# Fitting a minibinder to an aminotransferase surface

The binder covers a surface of the target made up of an exposed, strand-like stretch of backbone and the helices and loops around it, where hydrophobic patches lie among charged side chains. The target is an aminotransferase class I/class II large domain-containing protein from a Planctomycetota bacterium. All structures and binding effects described here come from computation, not experiment.

Target sequence: MTQNPVTFAQFAAVAALKDNSGAVEKMRVEFEKRGKIMAKQLNAIDGIKCPEPTGAFYAFPDVSAHYGRTIGNTAINGSMDFAKAILEQANVALVPGEPFGCPNNVRLSFACSPEQIEKGADRIKKWLA

Starting binder sequence: SSAAERREMIRKQLEAMKEALANGEPHVFLDYGAPDEANIDLMEQFLNGELTEEELEQRHLERAIESLQ

The 69-residue binder meets the target through helix 1, a long loop and helix 3. Each mutant is built from, and compared with, the best design so far, called the incumbent. Mutations always refer to the binder, and target residues are identified as such.

## The loop and helix 3

The first mutant combines H27Q and I65L. In the loop, H27 hydrogen-bonds to target N91, while I65 in helix 3 rests against target F11, V14, M27 and F57. The pair is predicted to weaken binding greatly and is dropped. Q27 keeps the hydrogen bond, and L65 keeps its neighbours and adds target F31, so the contacts do not explain the loss.

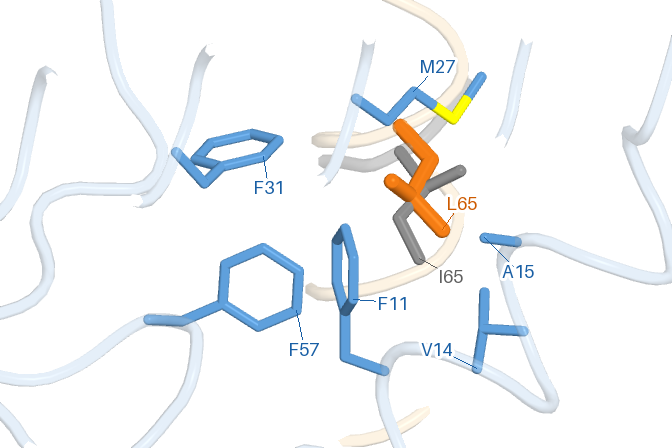
I65L beside target F11, V14, M27, F31 and F57, with the old side chain gray, the new one orange and target residues blue. Here and below, any dashes link polar atoms that lie close in one sampled model; the description keeps to bonds found in a majority of the models.

L30N comes with Q58A. Loop residue L30 lies against target M38 and L108 and forms backbone hydrogen bonds with target A93 and S109; Q58 in helix 3 only grazes target V14. Binding is predicted to weaken sharply, and the starting design stays. No reliable bound arrangement emerges. A polar amide in leucine's hydrophobic site is a plausible cause, though Q58A may contribute.

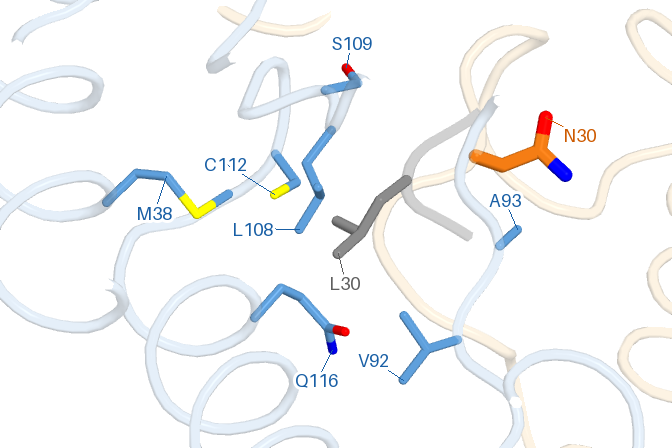
L30N with target M38, A93, L108 and S109.

F29W enlarges a loop ring touching target A93, and H60E replaces a helix 3 hydrogen bond partner of target S109. This mutant is also predicted to weaken binding greatly and is discarded. W29 still touches only target A93, and E60 finds no lasting partner. Extra bulk or an unpaired charge could be responsible.

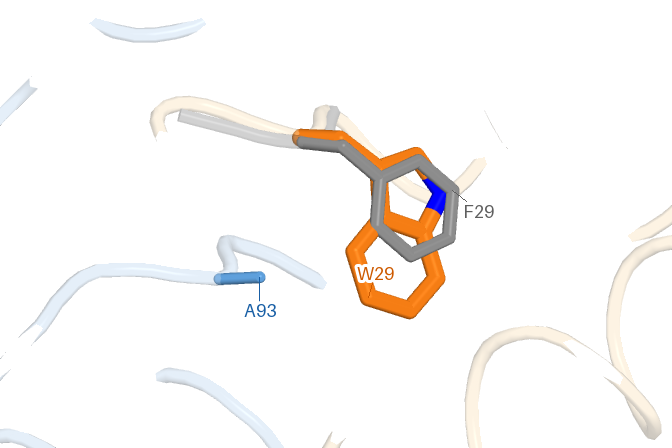
F29W beside target A93.

H27F alone removes the histidine's hydrogen bond to target N91. It is predicted to strengthen binding and becomes the incumbent. The phenyl ring spreads across target L87, N91 and A93, and binder Q13 now also reaches target L87. Covering this largely nonpolar patch appears to be worth more than the hydrogen bond.

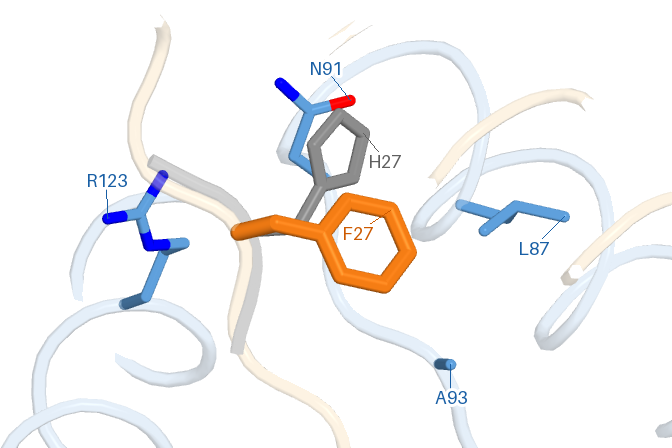
H27F with target L87, N91, A93 and R123.

## The helices and the loop's leading edge

Q13F and L68W put aromatic rings on both contacting helices. Q13 touches target L87 and A93 and hydrogen-bonds to the backbone of target L94; L68 meets target M27, E30 and F31. Together they are predicted to weaken binding severely, and neither is kept. F13 reaches target V95 but cannot make the hydrogen bond, while W68 leaves target M27 for R34 and A111. The lost bond or a poorer fit may explain the result.

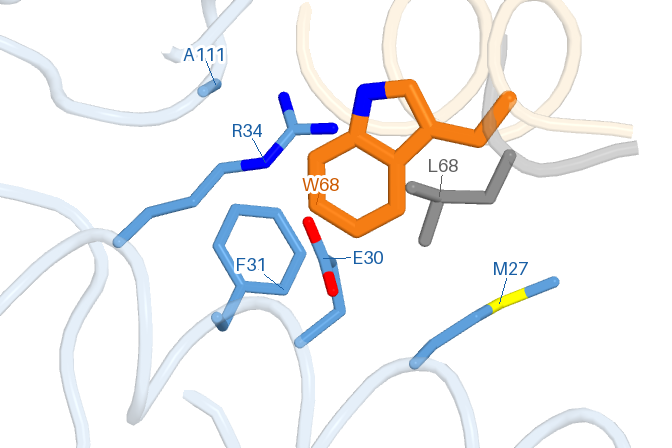
L68W among target M27, E30, F31, R34 and A111.

F27V shrinks the ring covering target L87, N91 and A93, while L61M changes a helix 3 residue seated on target V6 and F57. The pair is predicted to weaken binding, so the incumbent stands. M61 adds target F11, but V27 no longer reaches target A93, and binder P26 loses a backbone hydrogen bond to target N91. Valine may be too short, although its effect is not isolated.

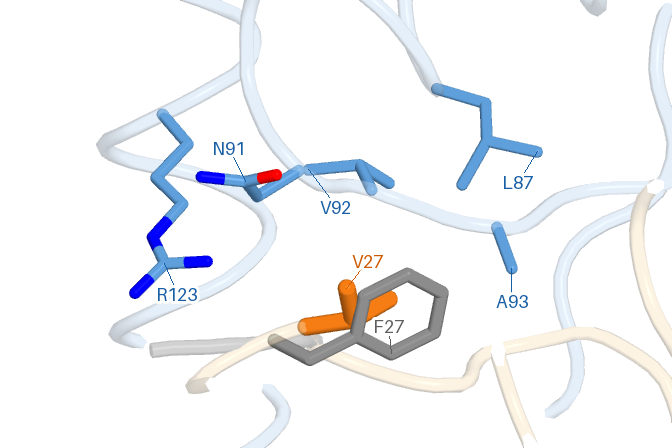
F27V with target L87, N91 and A93.

E25Y replaces a loop glutamate that merely brushes target N91. The mutation is predicted to weaken binding markedly and is rejected. Y25 contacts target L87 and N91, but the binder sits differently on the target. The tyrosine may compete for the patch used by binder F27.

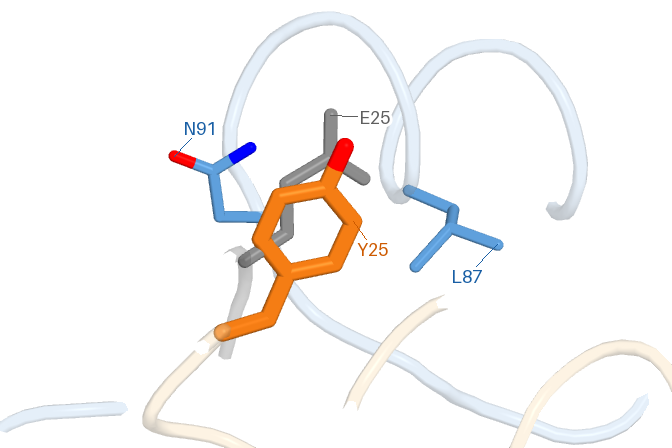
E25Y near target L87 and N91, with the old binder laid onto the new pose.

E25L puts an aliphatic side chain at the same lightly touching position. It is predicted to weaken binding and is set aside. L25 makes no persistent contact, binder F27 loses target A93, and binder P26 loses its bond to target N91. A hydrophobic residue here seems to disturb the adjoining loop.

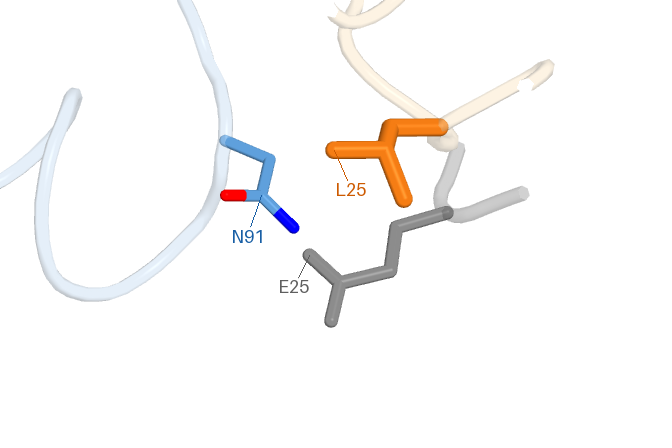
E25L near target N91.

The next mutant pairs S2R with V28E. S2 in helix 1 touches target P99. Loop residue V28 lies against target K119, G120 and R123, its backbone bonded to target N91 and A93. Binding is predicted to weaken, leaving the incumbent in place. Yet R2 gains a hydrogen bond to the backbone of target P99, and E28 keeps the backbone bonds and adds a salt bridge with target R123. Stripping water from these charged groups may cost more than the new bonds return.

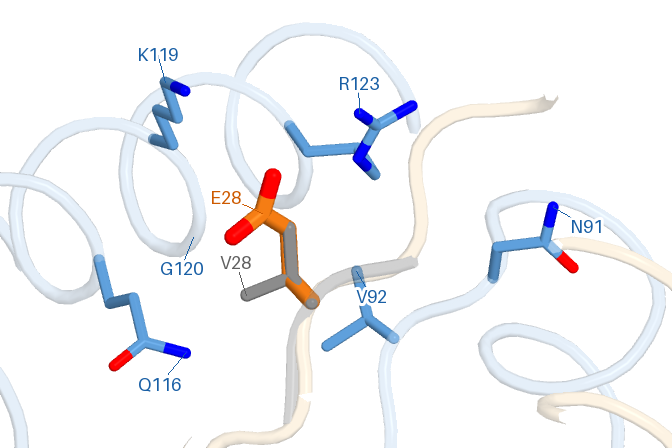
E28, introduced by V28E, among target N91, V92, K119, G120 and R123.

## Along the target's 91–95 segment

E5Q and D31A remove two negative charges. E5 in helix 1 skims target M80, while loop residue D31 touches target V95 and forms a salt bridge with target R107. This combination is predicted to strengthen binding, and both mutations join H27F in the incumbent. Q5 remains peripheral. A31 nestles against target A93 and L94 with a backbone hydrogen bond to the former, and binder E57 takes over the salt bridge. A small neutral residue may let the loop lie closer, though the two mutations cannot be credited separately.

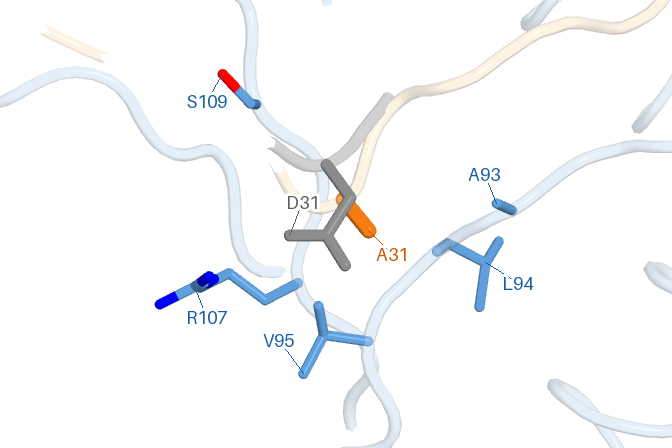
D31A with target A93, L94, V95 and R107.

F29Y accompanies E54D. F29 touches target A93 and bonds through its backbone to target Q116; E54 in helix 3 has only glancing contact with target P5. The pair is predicted to leave binding essentially unchanged and is not adopted. Y29 still meets target A93, though the backbone bond is no longer seen, and D54 has no stable partner. The added hydroxyl apparently finds nothing to bind.

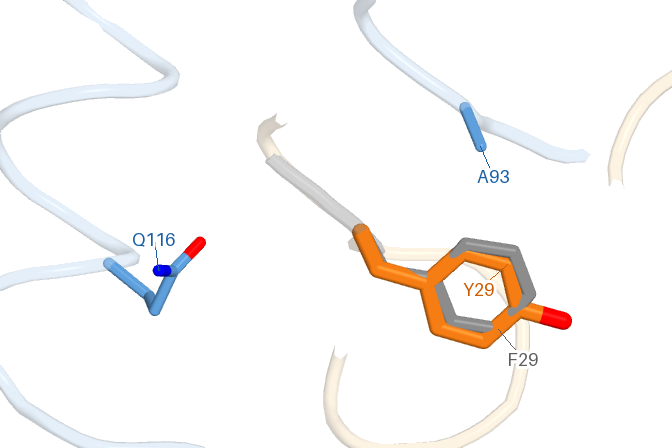
F29Y near target A93 and Q116.

P35V replaces a loop proline that leans on target Q116. Predicted binding is about the same, so proline stays. V35 makes no consistent contact, which suggests that the original one contributes little.

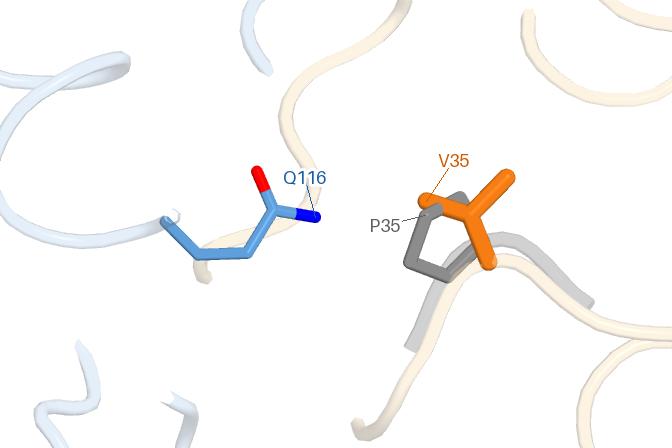
P35V near target Q116.

E25D shortens the glutamate at the edge of target N91, and F27L replaces the ring spanning target L87, N91 and A93. The mutant is predicted to weaken binding and is not retained. D25 has no regular contact, L27 reaches only target N91, and binder P26 again loses its bond to that residue. As with valine, reduced coverage at position 27 is a likely cause, but E25D may share the blame.

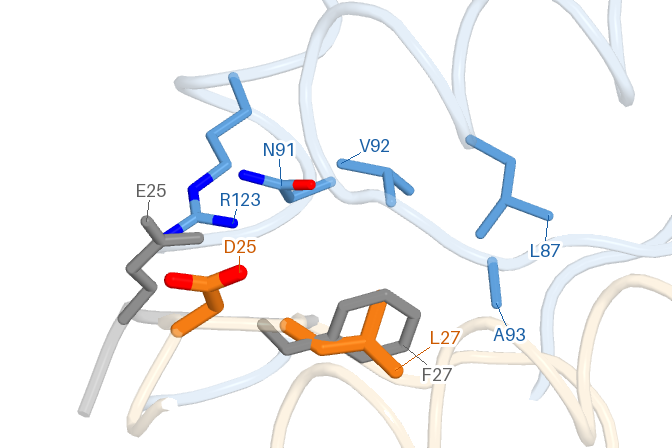
F27L and E25D with target L87, N91 and A93.

F29Q and Y32G remove two aromatic rings from the loop. F29 contacts target A93 and Q116, whereas Y32 now only grazes target V95 and R107. The pair is predicted to strengthen binding, and both mutations enter the incumbent. Q29 keeps the backbone bond to target Q116, G32 lightly touches target S109, and binder H60 loses its bond to that serine. The contacts offer no clear explanation; shedding poorly buried rings may help the loop settle.

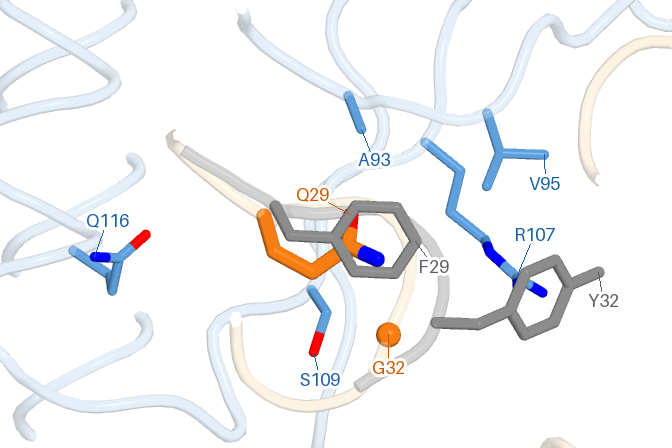
F29Q and Y32G with target A93, V95, R107, S109 and Q116.

L30D places a charge where leucine lies against target L108, its backbone bonded to target A93 and S109. It is predicted to weaken binding drastically, and leucine is retained. D30 forms a salt bridge with target R107 but gives up the contact with target L108, and helix 1 loses several contacts. Consistent with the earlier asparagine mutant, this site seems to need a nonpolar side chain.

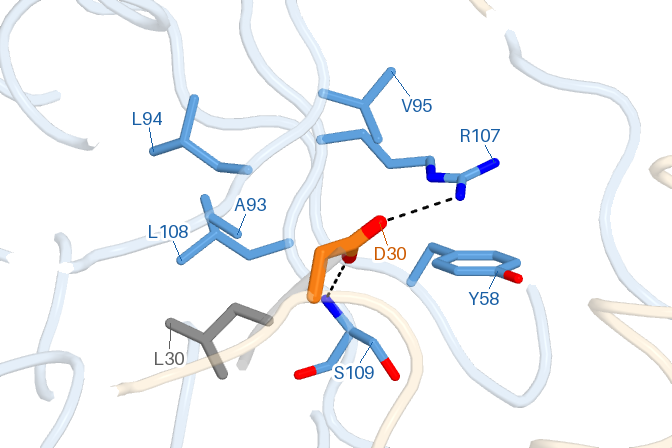
L30D with target A93, R107, L108 and S109.

L30M alters that same leucine, while A31F enlarges the alanine tucked against target A93 and L94. A large weakening of binding is predicted, and both are dropped. M30 preserves its backbone bonds and still meets target L108, but binder F31 loses target L94 and the backbone bond to target A93. Crowding at position 31 is the likelier cause, though methionine is not tested alone.

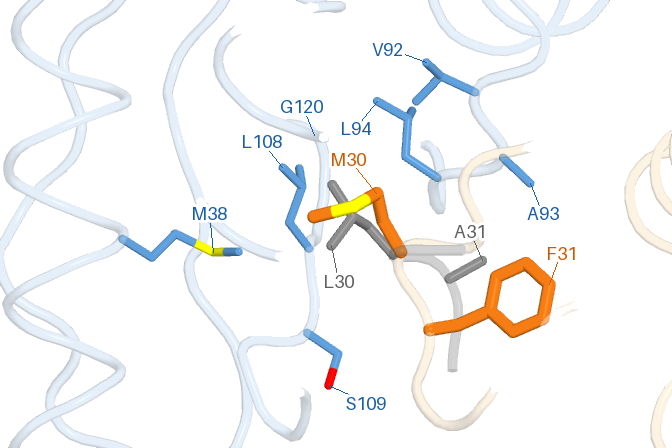
L30M and A31F with target M38, A93, L94, L108 and S109.

E25Q neutralizes the glutamate that brushes target N91. Predicted binding hardly changes, and the incumbent stays. Q25 makes the same faint contact. Set beside the tyrosine and leucine mutants, this suggests that polarity matters here more than charge.

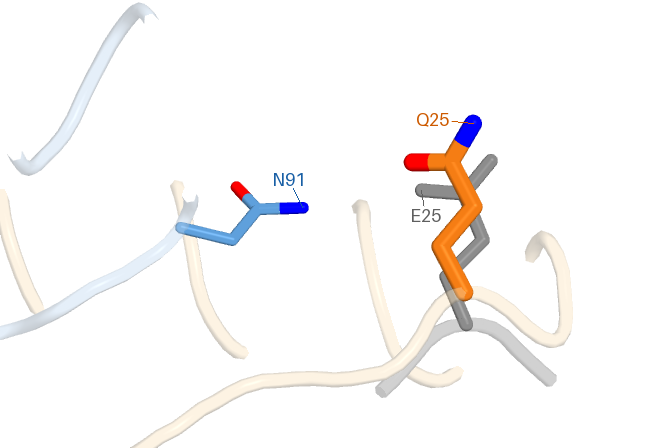
E25Q near target N91.

## The assembled interface

The best design carries E5Q, H27F, F29Q, D31A and Y32G. It is predicted to bind much more strongly than the starting design, and its interface is modelled with confidence.

Final binder sequence: SSAAQRREMIRKQLEAMKEALANGEPFVQLAGGAPDEANIDLMEQFLNGELTEEELEQRHLERAIESLQ

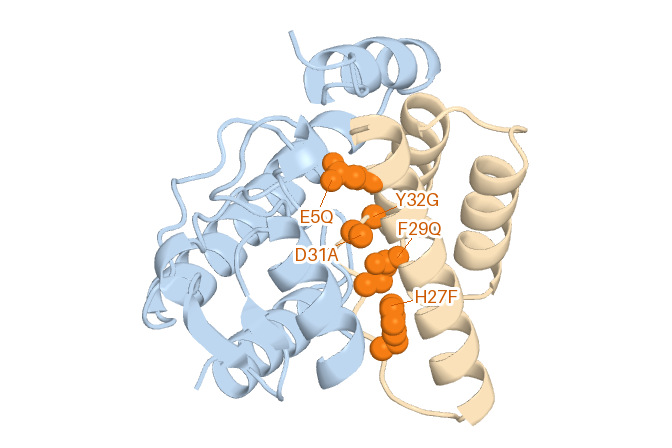
The final complex, with the target pale blue, the binder pale orange and side chains that differ from the start as orange spheres.

## What this target wants

The predictions favor a loop that pairs its backbone with target N91, A93 and S109 through binder positions 28, 30 and 31. The clearest side-chain preferences are phenylalanine at 27, covering target L87 and A93, and leucine at 30, against target L108. Position 25 does best with glutamate or glutamine. Mutants with paired changes point more tentatively to valine at 28, alanine at 31, and glutamine and glycine in place of rings at 29 and 32.

The helices support the loop on either side. Binder M9 covers target M80, A83 and P96, Q13 bonds to the backbone of target L94, and E57 pairs with target R107. Binder L61, I65 and L68 supply aliphatic side chains to the patch formed by target V6, F11, M27, F31 and F57.

The predictions argue against hydrophobic residues at binder position 25, polar or charged ones at 30 and, less certainly, bulky rings at 13, 31 and 68. A new salt bridge is no assurance of stronger predicted binding, especially when it replaces a well-fitted nonpolar side chain.